# Shaping a minibinder against RNA polymerase sigma-E factor

An isoleucine lay at the heart of this site on the bacterial RNA polymerase sigma-E factor, touched at once by a tyrosine, an arginine and a tryptophan of a 64-residue minibinder. All structures and binding outcomes here were predicted by a model, and none was measured experimentally.

Target sequence: MNRSLSIPIPSQQGVVPKSGVSPEKLSNYDLILRCQAGSKPERAAFVELLKRYQSHVDRLLYHLAPDWQDRSDLSQEVWIRVYRNLQRLNDPQKFKGWLSRIITNLFYDELRKRKRVRRPLSLDNPFQTQDGEVAWDVASDDPSPDDDLATQEFYEHLREAIAELPEVFRTTIVLREIEGLAYEEIAEITGVSLGTVKSRIARARAKLQEMLQPYLAD

Starting binder: SDDEEQEEAQRLIRSLVEEAASGDIDSPTIAIIAELAAYRAYWHGRKLSAALIRRRVDEYRRTQ

A model of the two together, with the target as the first chain:
């Protein structure tokens, strides 16, 4: 008995349809799980994760380092570190805090390097204008332009006041009041005593009060 | 997110009331902390009333 059948085997393929759920339709939690599913993040899912959190990276870097011209390069280094380490994040719900820790650690790593390097700026220092531009072009995702105009004007003054603080007060108040870190965490990251952290926060609050007094409603 | 805002506001109010009861911060400092918290919320696309927080903490201080 001779069987010459060429039967296409219906495959119960373990392959999920490639467009079954696109990354932009996933929740933040499921997007992070998708990025963690393989040994390395899936490219489309990682690009979507970057799109969702790029404004957070840029805003935190700006508040920490408003004068630095290379924040765009720092932002790229943040994402390189995220790409390399995302598989080690145990709880996707903690991603934003985990990301903020990467940004903050990168900032202090760079700050320590700059304080040890005493090379004068060279004549080829007129760099790309894009470092600050890229950060502020992303601000086009401003979440609520129809908020009270008085509120938006006050926040501009607050942002300027924070940027004008001396570095040690600015970075400490940003970590405390913007990122919500405990005093002990700030002491660990900055490498100073708990008492120094508390003193810096108190002084930063006083300086902001002085700068913003004309704009505070009574 | 509305529930999240209310919980954030209530936690901040409780913390400020506790600090104020110990005598560690004054009303101008409470005002700037409340504005920084509102700014943080705005930065993340949320809304938090600094004026309401300041008022409730000041009311608690007056009743002591």
């Amino acid at each position: 008995m001779n069987r010459s059948l060429s039967i296409p085997i219906p495959s119960q393929q373990g392959v999920v349809p490639k467009s079954g759920v696109s990354p932009e339709k996933l929740s933040n939690y499921d997007l992070i799980l998708r990025c963690q599913a393989g040994s390395k993040p899936e490219r489309a899912a990682f690009v979507e994760l970057l799109k969702r959190y790029q404004s957070h990276v840029d805003r935190l870097l700006y508040h920490l380092a408003p004068d630095w011209q290379d924040r765009s390069d720092l932002s790229q280094e943040v994402w390189i570190r995220v790409y390399r380490n995302l598989q080690r994040l145990n709880d996707p719900q903690k991603f934003k805090g985990w990301l903020s820790r990467i940004i903050t650690n990168l900032f202090y790593d760079e700050l320590r390097k700059r304080k040890r390097v005493r090379r004068p700026l060279s004549l080829d220092n007129p760099f790309q204008t894009q470092d600050g531009e890229v950060a502020w072009d992303v601000a086009s995702d401003d979440p609520s332009p129809d908020d009270d105009l008085a509120t938006q004007e006050f926040y501009e003054h607050l942002r300027e006041a924070i940027a004008e603080l001396p570095e040690v007060f600015r970075t400490t108040i940003v970590l405390r009041e913007i990122e919500g870190l405990a005093y002990e965490e700030i002491a660990e990251i900055t490498g100073v005593s708990l008492g120094t952290v508390k003193s810096r926060i108190a002084r930063a609050r006083a300086k902001l009060q002085e700068m913003l007094q004309p704009y505070l409603a009574d | 997110s509305d529930d999240e805002e209310q919980e954030e506001a209530q936690r901040l109010i409780r913390s400020l009331v506790e600090e104020a009861a110990s005598g560690d911060i004054d009303s101008p400092t409470i005002a700037i902390i409340a504005e920084l918290a509102a700014y943080r919320a705005y930065w993340h696309g949320r809304k938090l009333s600094a004026a309401l927080i300041r008022r409730r903490v000041d009311e608690y201080r007056r009743t002591q």

The binder's second helix formed the starting interface, running from P28 beside target Q209, past that isoleucine, I178, to H44 beside target K96. Each design made changes to the template, meaning the best binder so far.

## The middle of the second helix

A38I+Y39D scored far below the starting template. Binder Y39 had hydrogen-bonded to target H63 and rested against Y155, L158 and I178, whereas binder A38 only grazed target Y155. The design could not be placed reliably, plausibly because a short, charged aspartate suited this largely nonpolar patch poorly.

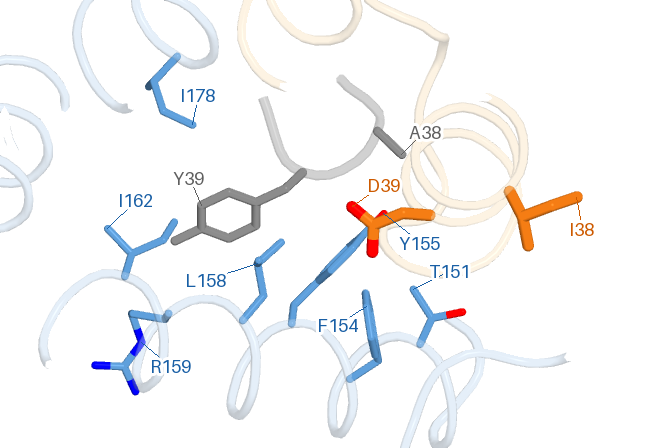
Y39D+A38I overlaid on the template's pose near target Y155, L158 and I178, with old side chains gray, new ones orange and target residues blue. Throughout, dashed lines are the polar contacts of just the one model drawn; only those that persist from model to model count as bonds in the text.

L36Y+Y39W was predicted to be strongly deleterious. Binder L36 had nestled among target L158, I173, E177 and L208. Both replacements were bulkier, so crowding was a reasonable suspicion, although no dependable pose emerged to confirm it.

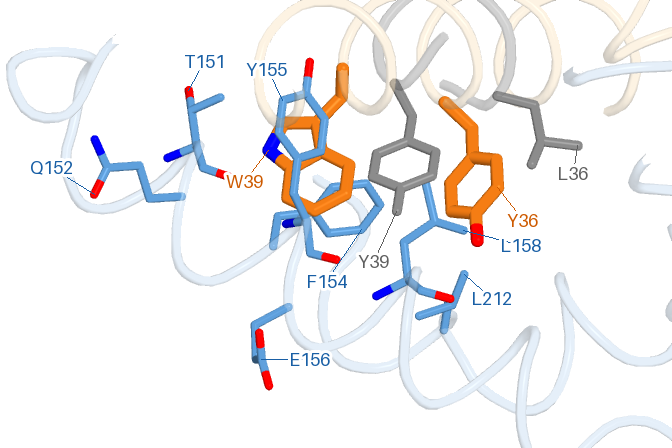
L36Y+Y39W overlaid on the template's pose near target F154, Y155 and L158.

With Y39E+R40K, the modelled interface deteriorated sharply, and the binder's position became uncertain. Lysine preserved the charge of binder R40, which had leaned on target I178. Trading the ring at 39 for a carboxylate seemed the harsher change, but the two were not separated.

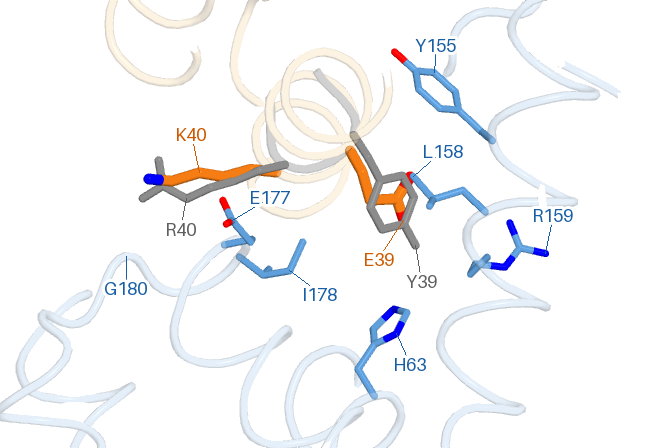
Y39E+R40K beside target H63, Y155, E177 and I178.

## The flanks of the second helix

T29I+H44R scored below the template. Binder T29 had only brushed target R205, while binder H44 had hydrogen-bonded to target K96. An arginine might have repelled that lysine, though the model offered no trustworthy placement.

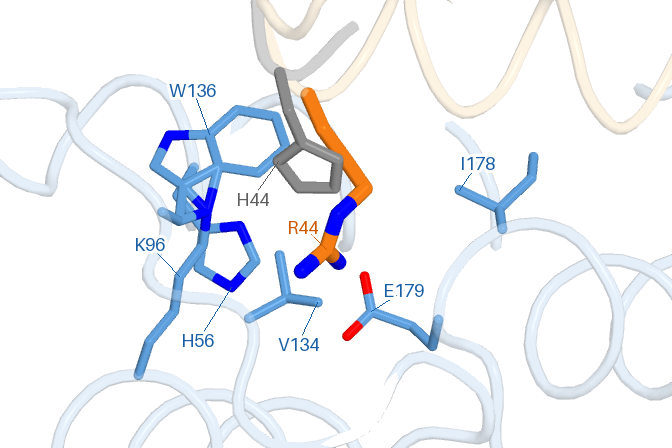
H44R near target K96, W136 and E179.

T29Q+L48P was predicted to be beneficial and became the template. The longer binder Q29 settled against target R205 and A206, while P48, in a binder loop, made no lasting contact. The pose shifted, bringing binder V17 onto target L216, binder H44 into a hydrogen bond with the target's I178 backbone, and binder R56 into a salt bridge with target E177. Either the glutamine's reach or a stiffer loop could have been responsible.

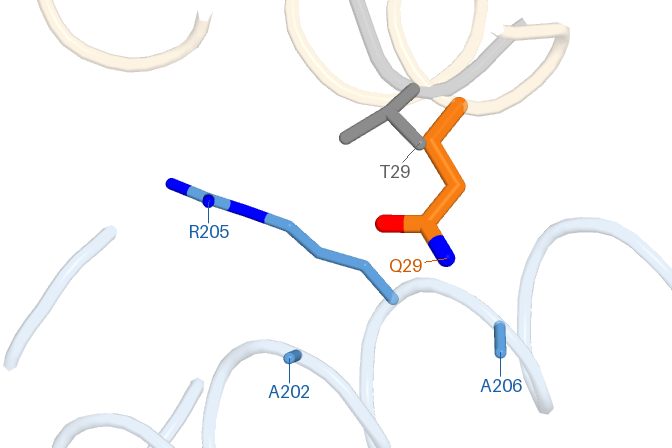
T29Q beside target A202, R205 and A206.

Q29I+H44R was expected to reduce affinity. Binder I29 kept the glutamine's contacts and added target Q209. Binder R44 formed a salt bridge with target E179, but gave up the histidine's contact with W136 and its hydrogen bond to K96. Placing a positive charge beside that lysine may have outweighed the new bridge.

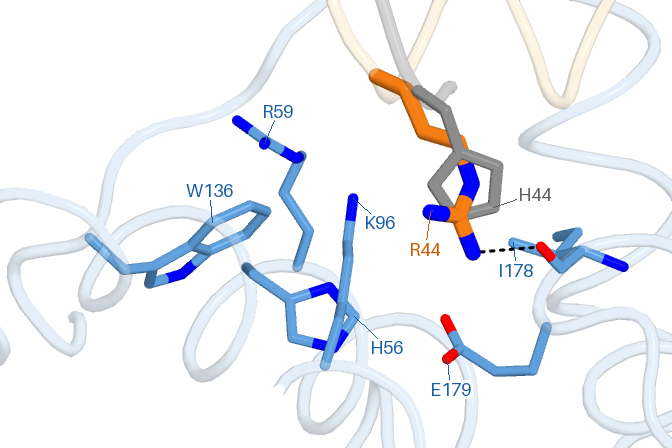
H44R among target K96, W136, I178 and E179.

Q29L+Y42L scored far below the template. Binder L29 touched target R205 and Q209 but not A206, and binder L42 still met target Y155. Elsewhere, new hydrogen bonds appeared, but binder E59 lost its salt bridge to target R176. These mixed contacts did not readily explain so large a drop.

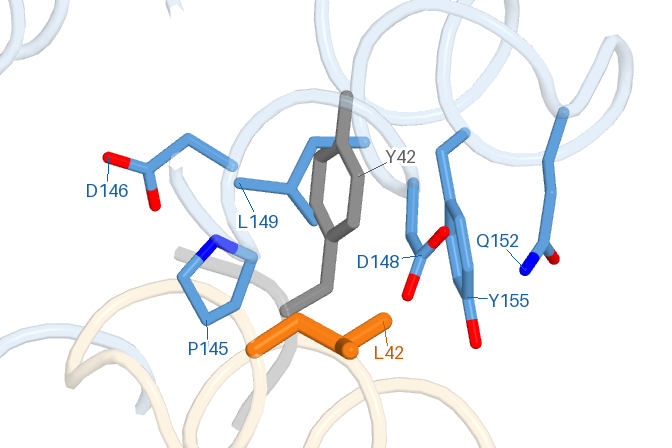
Y42L near target L149, Q152 and Y155.

The design I32Q+Y42F was predicted to be severely deleterious, and it had no reliable pose. Binder I32 had lain against target R205, L208 and Q209. A polar amide at this nonpolar contact seemed a likelier culprit than the missing hydroxyl at 42.

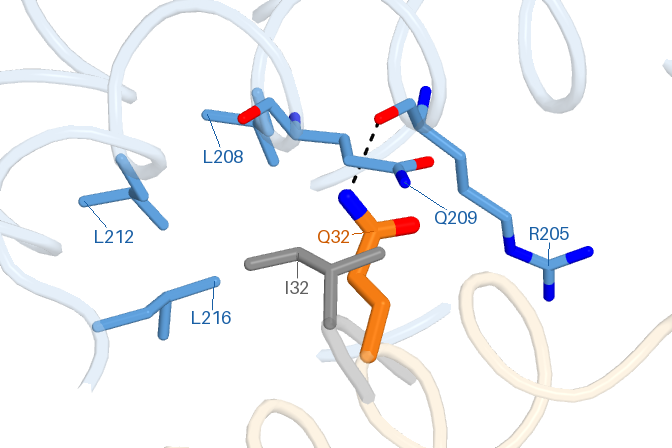
I32Q beside target R205, L208 and Q209.

## The charged patch and the neighboring core

After I25G+R56E, the modelled interface improved, and both changes entered the template. Binder R56 had formed salt bridges with target E133 and E177 but sat near the positive R176. E56 reversed the arrangement, pairing with target R176 while lying near the negative E177. Binder W43 also gained a hydrogen bond to target E179, and binder A31 reached target L216. Complementing R176 may have mattered most, although the loop glycine could have helped without touching the target.

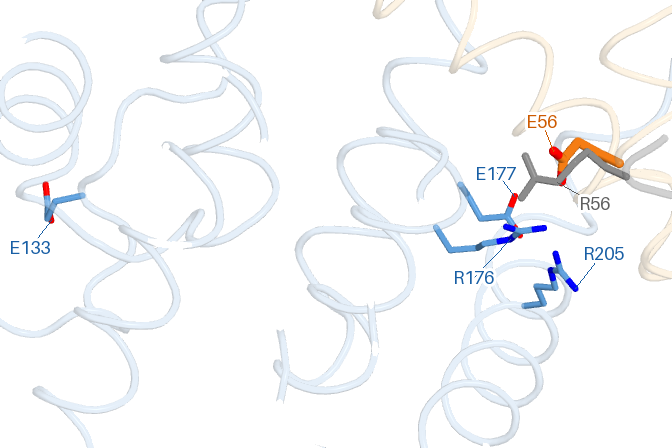
R56E among target E133, R176 and E177.

E18G+Y39M scored below this template. Binder M39 maintained nonpolar contact through target L158, I162 and I178, but lost Y155, R159 and the hydrogen bond to H63, and the pose moved. Hydrophobicity alone apparently could not replace tyrosine, though glycine at 18, off the interface, might also have loosened the first helix.

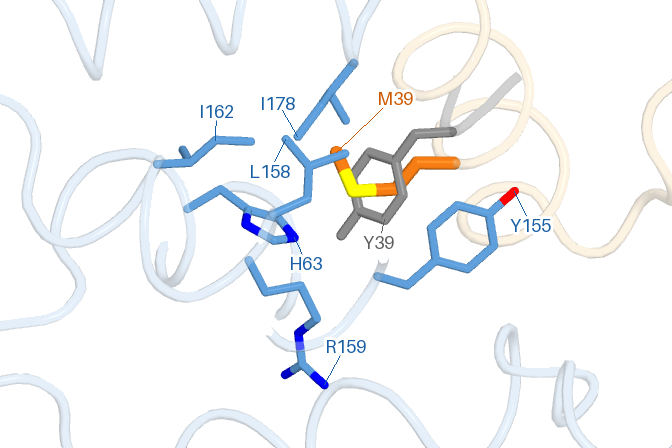
Y39M near target H63, L158, I162 and I178.

For E4D+H44R, the prediction was deleterious. Binder position 4 stayed clear of the target. R44 kept the hydrogen bond to the target's I178 backbone and paired with E133, yet again approached K96, while binder W43 lost its contacts with target H56 and E179. The arginine was the probable liability.

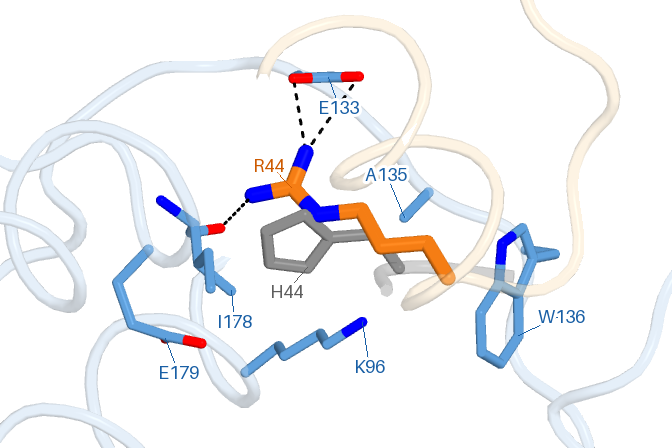
H44R near target K96, E133 and I178.

L36G+R40M was expected to reduce affinity greatly, and no credible pose remained. Glycine removed the side chain that had met target L158, E177 and L208, and it tends to destabilize helices. Methionine lacked the polar tip of binder R40, a residue that had hydrogen-bonded to the target's R176 backbone. Either loss might have sufficed.

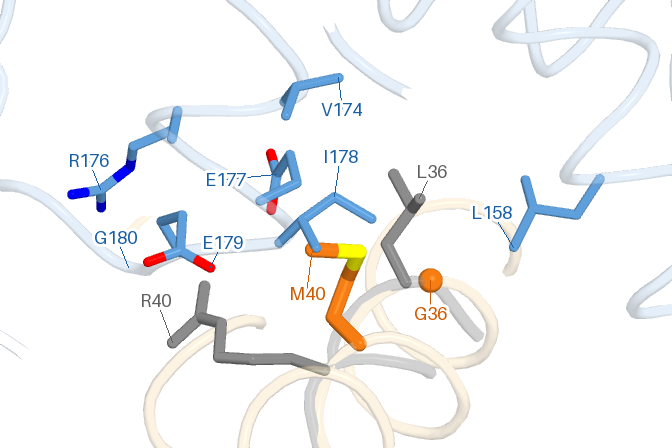
R40M+L36G overlaid on the template's pose near target L158, R176 and E177.

R14A+Q29I was predicted to be neutral and was not carried forward. Binder position 14 had no persistent partner, and I29 held on to target R205 and Q209 while releasing A206. This tolerance suggested that H44R had caused the earlier decline of Q29I+H44R.

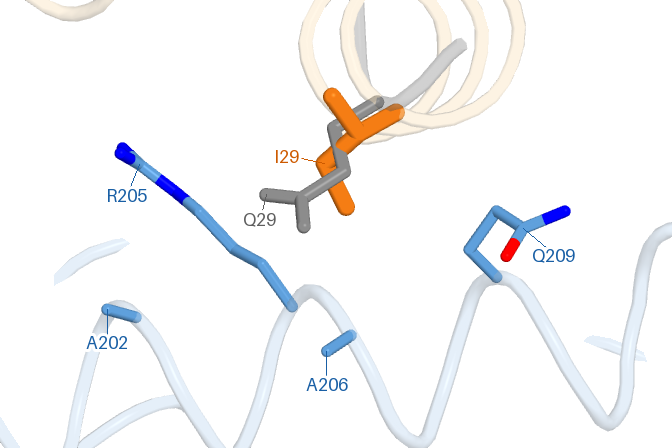
Q29I beside target R205, A206 and Q209.

## Nonpolar contacts along the second helix

Y42L+V57I scored above the template and replaced it. Binder L42 touched target L149 as well as Y155, a pairing suited to its nonpolar side chain, while I57 made no consistent target contact. Binder Q29 gained hydrogen bonds to target Q209 and the R205 backbone, although binder L36 lost target L208. Since Y42L had scored far lower alongside Q29L, its value probably depended on the surrounding sequence, or V57I contributed indirectly.

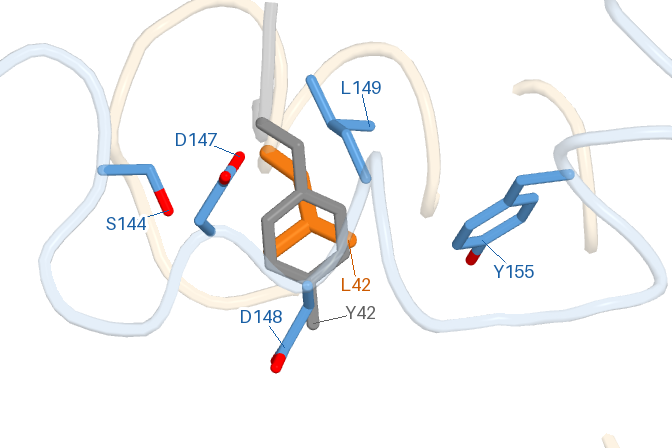
Y42L beside target L149 and Y155.

With L36Y+E59Q, the modelled interface deteriorated badly, leaving the placement unresolved. Tyrosine may again have been too large for the space beside target L158 and E177. Glutamine also removed the charge with which binder E59 had bridged target R176 and R205.

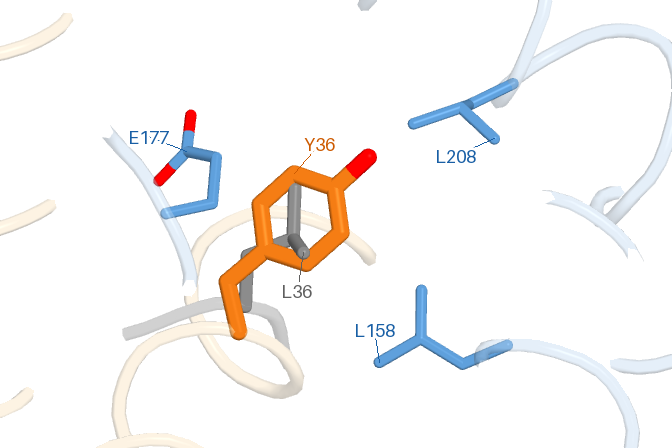
L36Y near target L158, E177 and L208.

P28Y+Y39M scored far below the template and yielded no convincing pose. Methionine could not reproduce the tyrosine's hydrogen bond to target H63. Replacing compact binder P28, which had rested on target Q209 and Q213, with a large ring may have compounded the damage.

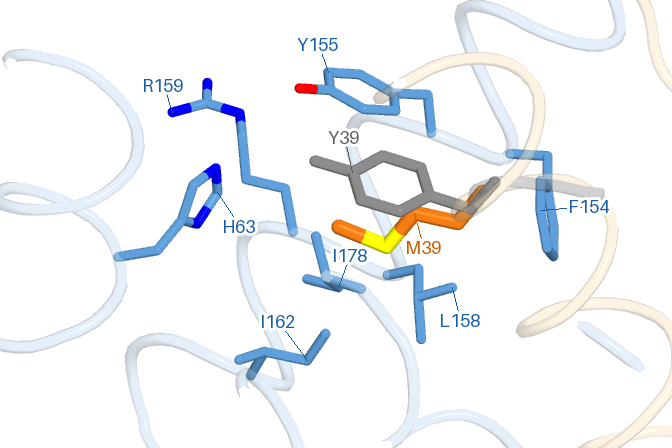
Y39M among target H63, Y155, L158 and I178.

P28L+L42S scored about level with the template, which was retained. Binder L28 kept target Q209 and Q213 and added F154, L212 and L216, whereas S42 let go of target L149 and Y155. The pose shifted, and nonpolar contact gained at one end of the helix perhaps offset that lost at the other.

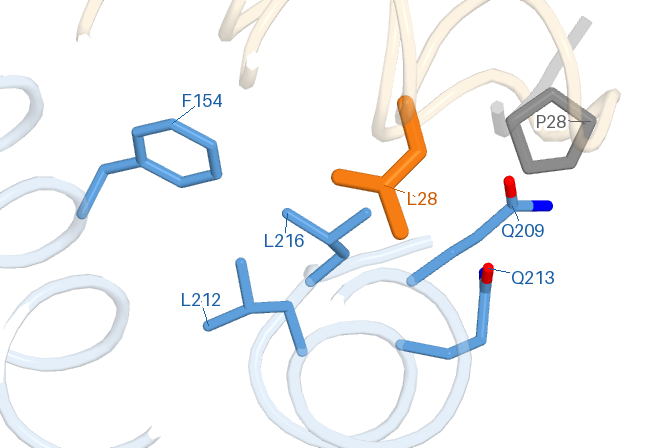
P28L near target F154, Q209, L212 and L216.

## The third helix

R55S+Y60E was predicted to be highly deleterious. Binder Y60 had leaned on target R205; E60 kept that contact, formed salt bridges with R176 and R205, and hydrogen-bonded to Y183. Binder position 55 engaged nothing steadily on the target. These local gains left the outcome unexplained, but farther away binder P28 lost target Q209 and Q213, and binder Q29 lost its bond to the R205 backbone.

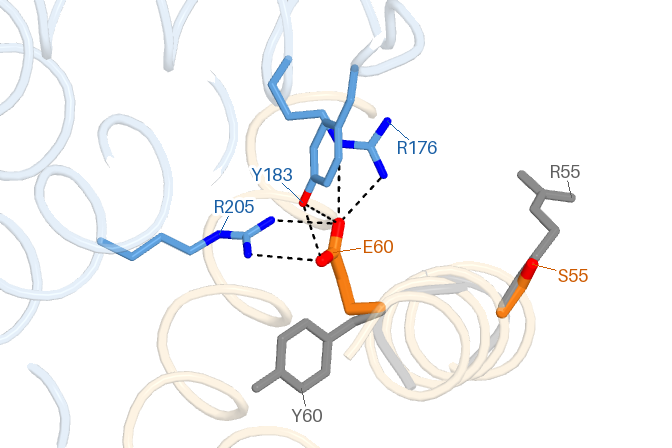
Y60E+R55S near target R176, Y183 and R205, with the old binder overlaid on the new pose.

## The whole interface

The best design overall carried I25G+T29Q+Y42L+L48P+R56E+V57I. It scored far above the starting binder, and its interface was predicted with confidence.

Final binder: SDDEEQEEAQRLIRSLVEEAASGDGDSPQIAIIAELAAYRALWHGRKPSAALIRREIDEYRRTQ

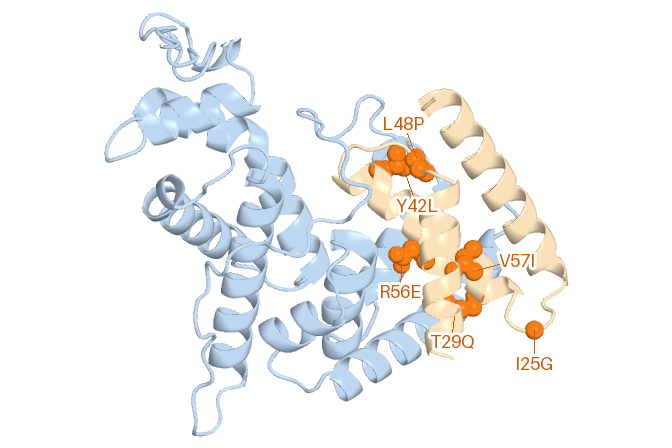
The final complex, with the target pale blue, the binder pale orange and side chains that differ from the start as orange spheres.

The predictions favored a second helix with nonpolar I32 and medium-sized L36, Y39 supplying both a ring and a hydrogen bond to target H63, and R40 beside target E177 and I178. Binder W43, never changed, covered target H56, R59, L60, H63 and I178. At the flanks, the preferred binder had glutamine at 29, where isoleucine also seemed tolerated, leucine at 42 and histidine at 44. On its third helix, glutamates at 56 and 59 faced target R176, and Y60 rested on target R205.

Because changes came in pairs, the lessons for single positions remained inferences. The predictions argued against acids, methionine or tryptophan at binder position 39, glycine or tyrosine at 36, glutamine at 32, and arginine at 44 beside target K96. They also disfavored a further acid at 60, where new salt bridges came with lost contacts along the second helix.